Client: How does a binder cover greasy helix side chains while satisfying the charges beside them? That is the problem at this site on YaaA, an S4 domain-containing protein from Bacillota.

The target sequence: MNEVKISTEFIKLDSFLKWCGAASLGSEAKIYILDEMVKVNGEICTQRGKKIRQGDVVEFNGEKYKVI

My starting nanobody: QVQLVESGGGLVQAGGSLRLSCAASGSSFSGNPNGWYRQAPGKQRELVATIFSNGRLDYADSVKGRFTISRDNAKNTVYLQMNSLKPEDTAVYYCRHWVREGGRTESYWGQGTQVTVSS

Consultant: In the starting model, binder Pro33, Leu47, Thr50 and Trp98 surround target Ile31, while binder Asp58 and Arg96 pair with target Lys30 and Glu28. Numbering is sequential along each chain, not an antibody scheme. Every structure and outcome here is computed, with no experimental confirmation. The parent is the best design so far.

Client: Will S28T/R56G let the binder engage the target more strongly?

Consultant: Yes, more strongly in the prediction, so this becomes the parent. Binder position 28 has no steady contact either way, and Arg56 only grazes target Leu34. With glycine there, binder Phe52 reaches target Lys30 and binder Tyr37 hydrogen-bonds to target Glu28, although binder Arg100 leaves target Met37. The benefit may be indirect.

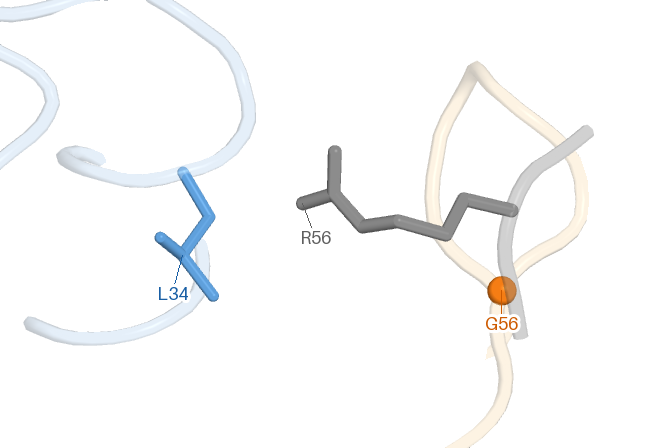
R56G near target Leu34, with the old side chain gray, the new residue orange and the target blue. Here and below, any dashes link polar atoms that lie close in one sampled model; only those that persist from model to model count as bonds in the text.

Client: Would ordering S53G/T105V give me a better binder?

Consultant: Yes, a better predicted binder, and both edits carry forward. Binder Gly53 loses a side-chain hydrogen bond to target Asp35 but keeps the backbone one. Binder Val105 swaps a hydroxyl for a methyl and packs against target Phe60 as well as Met37, plausibly suiting that nonpolar patch.

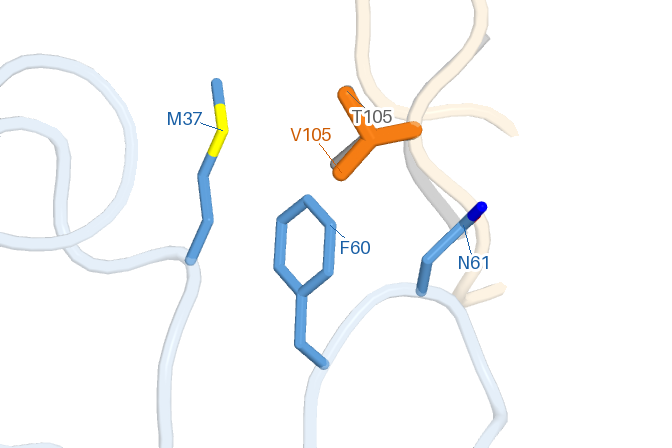
T105V with target Met37, Phe60 and Asn61.

Client: Does R104L/V105I reduce binding?

Consultant: No, predicted binding holds, and the parent stays. Binder Ile105 repeats valine's contacts, and Leu104, like arginine, only skims the loop at target Asn61. The added greasiness seems to find little to cover.

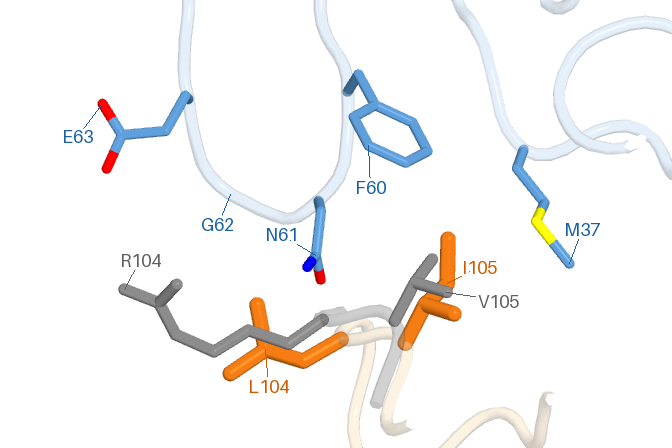
R104L/V105I with target Met37, Phe60, Asn61, Gly62 and Glu63.

Client: Before I put R96K/W98S on the order sheet, does it hurt binding?

Consultant: Yes, predicted binding suffers badly, and no reliable pose emerges. In the parent, Arg96 pairs with target Glu28 and Trp98 covers target Ile31 and Tyr32. Lysine keeps the charge with different geometry, and serine lacks the ring, so either could matter.

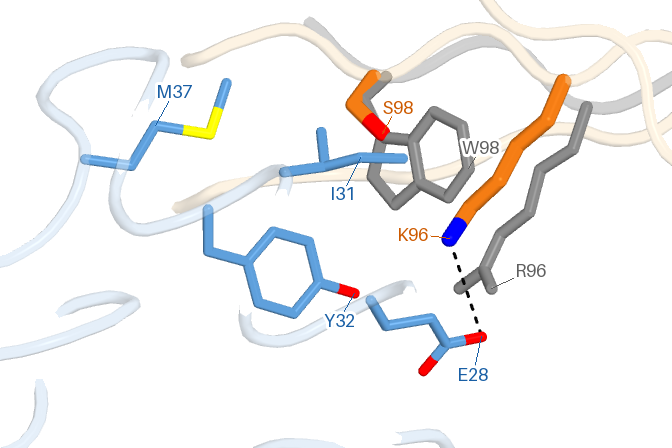
R96K/W98S with target Glu28, Ile31, Tyr32 and Met37.

Client: Does the nanobody bind better with P33V/G53S?

Consultant: No, it is predicted to bind about the same, so the parent stands. Binder Val33 keeps target Ile31 and Asp35 but loses Met37, while binder Ser53 regains its side-chain bond to Asp35. Gains and losses may cancel.

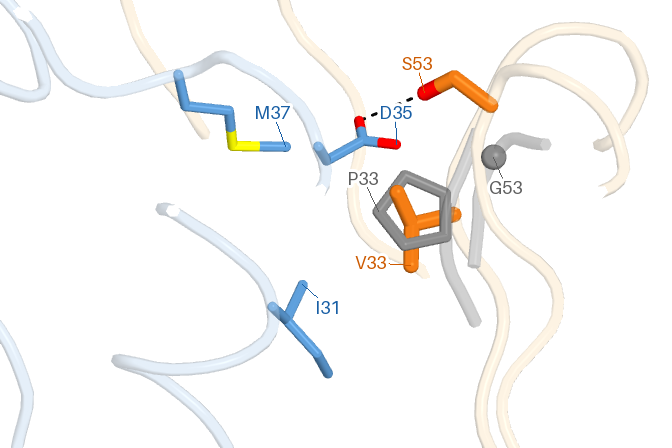
P33V/G53S with target Ile31, Asp35 and Met37.

Client: Will F52T/R100K make it engage more strongly?

Consultant: No, far less strongly, as modelled. Binder Phe52 spans target Lys30, Ile31, Leu34 and Asp35, whereas threonine just brushes Asp35. Binder Lys100 keeps target Met37 and forms a salt bridge to Asp35, so the missing ring is the likelier cause.

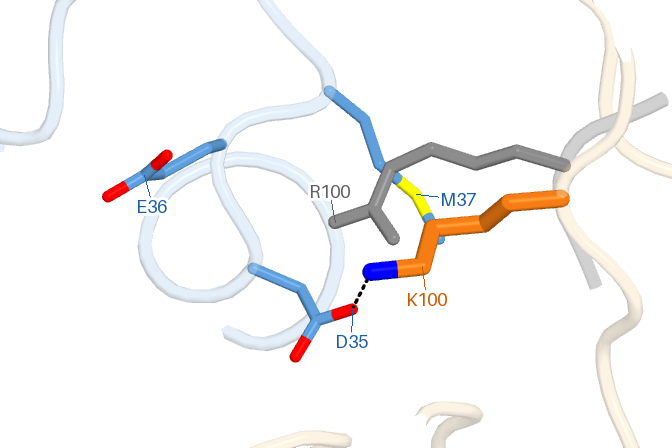
R100K with target Asp35, Glu36 and Met37.

Client: Would D58Y/W98R give me a better binder than the parent?

Consultant: No, a far worse one by prediction, with no dependable placement. Binder Tyr58 cannot replace aspartate's salt bridge to target Lys30, and Arg98 would put a charge where tryptophan covers target Ile31 and Tyr32.

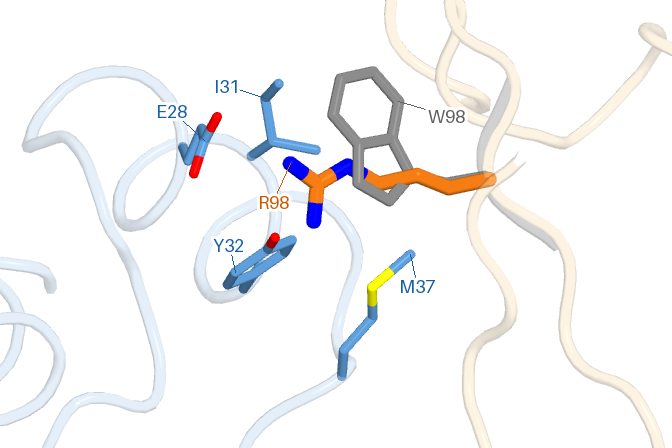
W98R laid onto the parent's pose, with target Glu28, Ile31, Tyr32 and Met37.

Client: Does G53N/D58E reduce binding?

Consultant: Yes, it reduces predicted binding sharply. Yet binder Glu58 keeps the salt bridge to target Lys30, and binder Asn53 adds a hydrogen bond and packing with target Asp35. The contacts don't explain this loss.

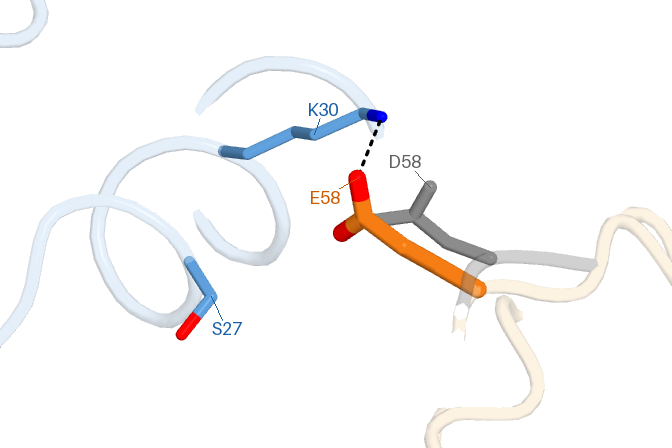
D58E with target Ser27 and Lys30.

Client: Before I order W98Y/R104K, does it hurt binding?

Consultant: Yes, computed binding suffers greatly. Binder Tyr98 still meets target Ile31 and Tyr32, and Lys104 settles against target Asn61. However, binder Tyr37 loses its bond to target Glu28, and binder Phe52 leaves target Lys30. Perhaps the smaller ring changes how the binder sits.

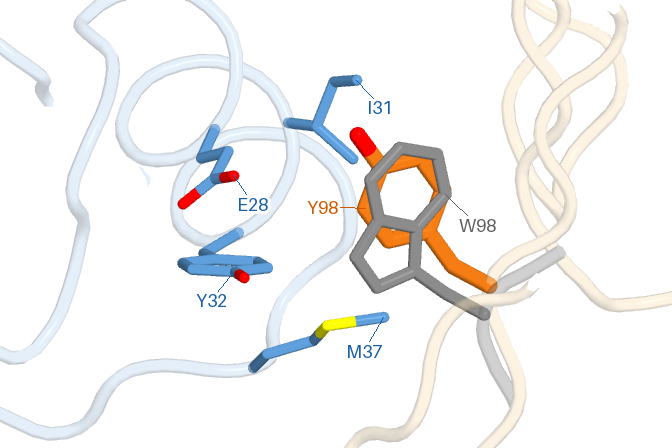
W98Y with target Glu28, Ile31, Tyr32 and Met37.

Client: Does it bind better with F52W/R96S?

Consultant: No, the prediction is much worse, and the pose is uncertain. Binder Ser96 cannot supply arginine's charge to target Glu28, and Trp52 may be too bulky for phenylalanine's place on the target helix.

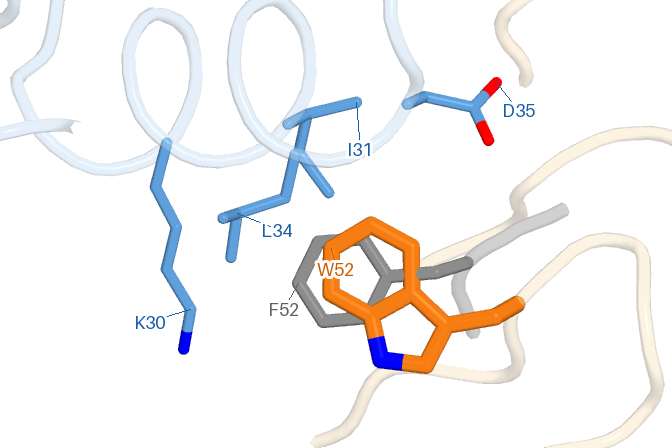
F52W with target Lys30, Ile31, Leu34 and Asp35.

Client: Will F52L/D58N strengthen engagement?

Consultant: No, it is expected to weaken greatly, with no trustworthy pose. Binder Phe52 and Asp58 both meet target Lys30 in the parent. These edits remove a flat ring and a complementary charge together, so I can't divide the blame.

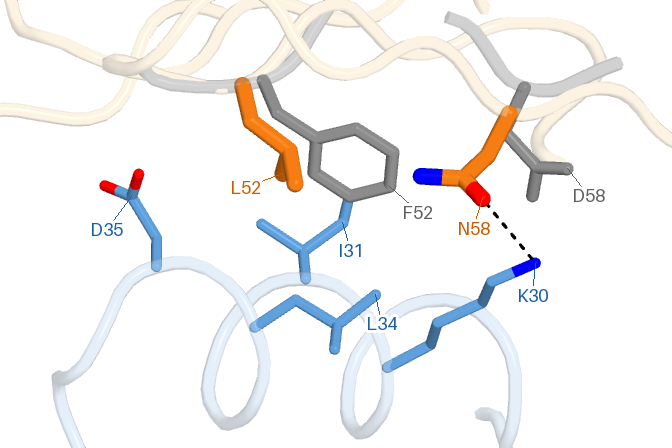
F52L/D58N with target Lys30, Ile31, Leu34 and Asp35.

Client: Would ordering P33I/L57I get me a better binder?

Consultant: No, a far worse predicted binder. Binder Ile33 keeps target Ile31 and Asp35 but drops Met37, and binder Gly53 loses its backbone bond to Asp35. Binder position 57 has no lasting contact either way. Branching near the backbone at either position might shift the loops.

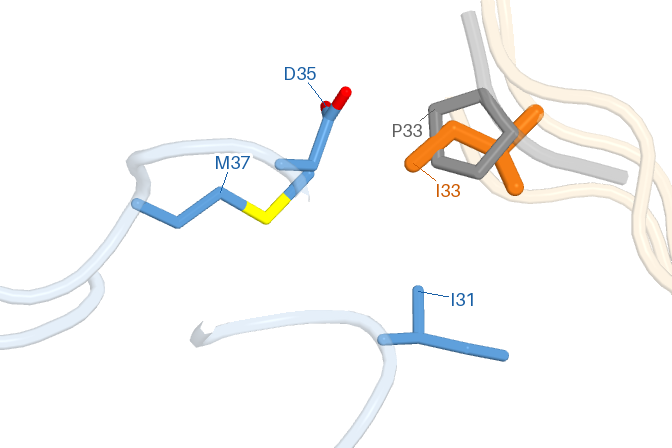
P33I with target Ile31, Asp35 and Met37.

Client: Does P33E/F52L reduce binding?

Consultant: Yes, predicted binding falls steeply, leaving no credible pose. Binder Glu33 would bring a negative charge beside target Asp35, where proline packs, and Leu52 gives up the ring lying along the target helix. Both could contribute.

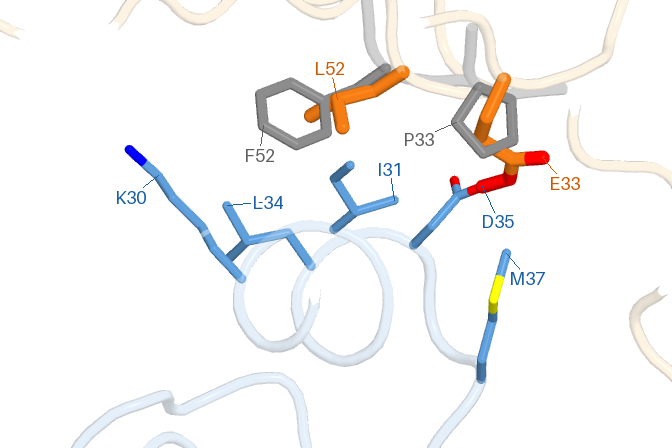
P33E/F52L with target Lys30, Ile31, Leu34, Asp35 and Met37.

Client: Before R96Q/R104G goes on the order sheet, does it hurt?

Consultant: Yes, modelled binding suffers heavily. Neutral binder Gln96 hardly reaches target Glu28, and binder Tyr37 loses its bond there too. Binder position 104 stays marginal, which points to the lost salt bridge, though glycine could also loosen the loop.

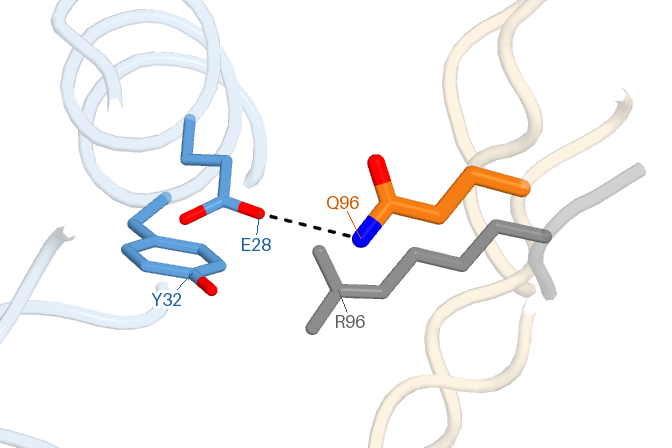
R96Q with target Glu28 and Tyr32.

Client: Does it bind better with P33L/G53S?

Consultant: Yes, better in the prediction, making this the parent. Binder Leu33 trades target Met37 for Tyr32, and Ser53 restores its side-chain bond to target Asp35. Binder Trp98 gains a hydrogen bond to Tyr32, and binder Arg100 a salt bridge to Asp35. Since P33V/G53S is neutral, leucine's longer reach probably matters.

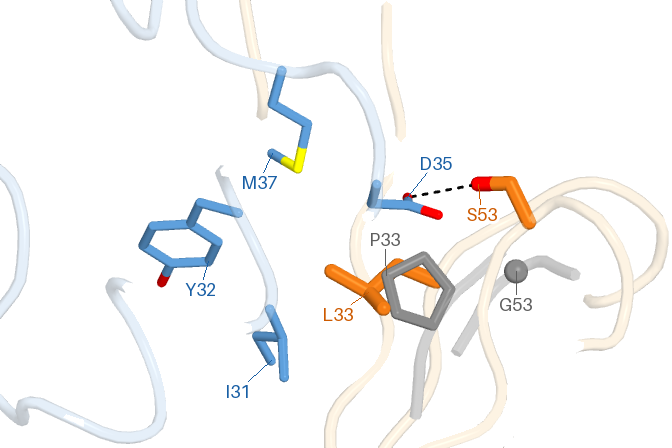
P33L/G53S with target Ile31, Tyr32, Asp35 and Met37.

Client: Will L33N/R100K let it engage more strongly?

Consultant: No, far less strongly, by prediction. Binder Asn33 hydrogen-bonds to target Asp35 but abandons leucine's packing on target Ile31 and Tyr32. Binder Lys100 loses the salt bridge to Asp35. The new polar contact apparently cannot repay those losses.

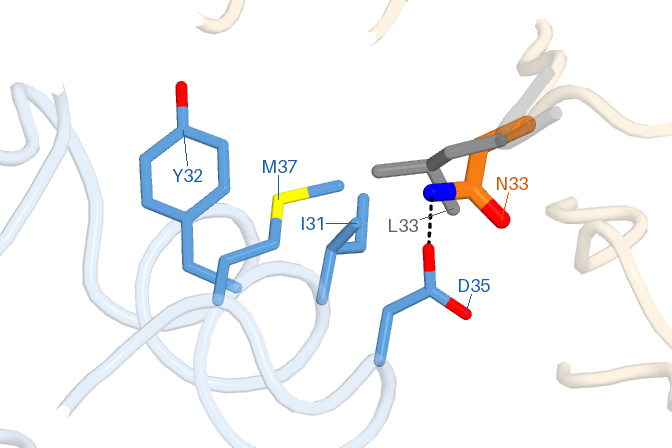
L33N with target Ile31, Tyr32, Asp35 and Met37.

Client: Would L33P/E101I give me a better binder than I have now?

Consultant: No, a worse one, as computed. Binder Pro33 returns from target Tyr32 to Met37, and binder Arg100 loses its salt bridge to target Asp35. Binder position 101 has no stable contact either way, so proline is the likelier cause.

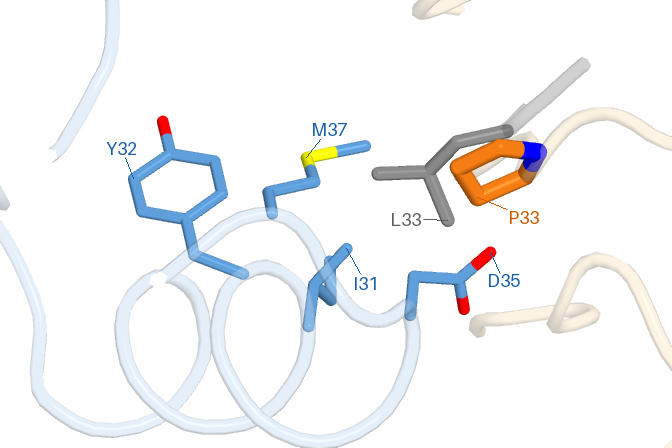
L33P with target Ile31, Tyr32, Asp35 and Met37.

Client: Does L33N/V105S reduce binding?

Consultant: Yes, expected binding drops greatly, and the binder cannot be placed reliably. Polar groups replace binder Leu33, on target Ile31 and Tyr32, and binder Val105, on target Met37, probably weakening both nonpolar patches.

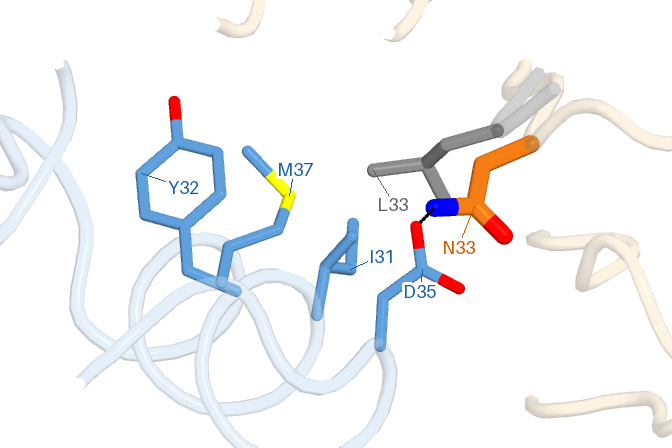
L33N beside target Ile31, Tyr32, Asp35 and Met37.

Client: Which design comes out best?

Consultant: The parent produced by P33L/G53S. It carries S28T/P33L/R56G/T105V relative to the start, with Ser53 restored. Its predicted binding is far better than the starting design's, and its interface is modelled with confidence.

Its sequence: QVQLVESGGGLVQAGGSLRLSCAASGSTFSGNLNGWYRQAPGKQRELVATIFSNGGLDYADSVKGRFTISRDNAKNTVYLQMNSLKPEDTAVYYCRHWVREGGRVESYWGQGTQVTVSS

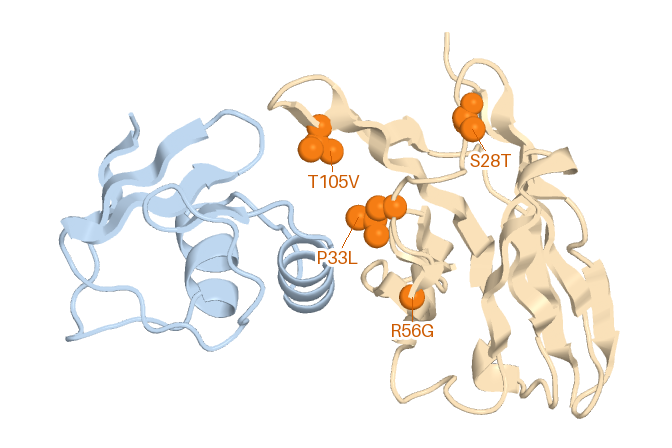
The final complex, target pale blue and binder pale orange, with side chains that differ from the start as orange spheres.

Client: So what does this target want from a binder?

Consultant: The predictions favor a nonpolar core: binder Leu33, Phe52 and Trp98 over target Ile31, Tyr32 and Leu34, with valine or isoleucine at binder position 105 against target Met37. Around it they favor matched charges, with binder Asp58 facing target Lys30, Arg96 facing target Glu28 and Arg100 facing target Asp35, which also hydrogen-bonds to binder Ser53.

They disfavor polar residues at binder position 33, replacing either aromatic ring, and neutralizing Asp58 or Arg96. Even conservative swaps at these positions appear in much poorer designs. Because the edits come in pairs, most single-position preferences remain inferences.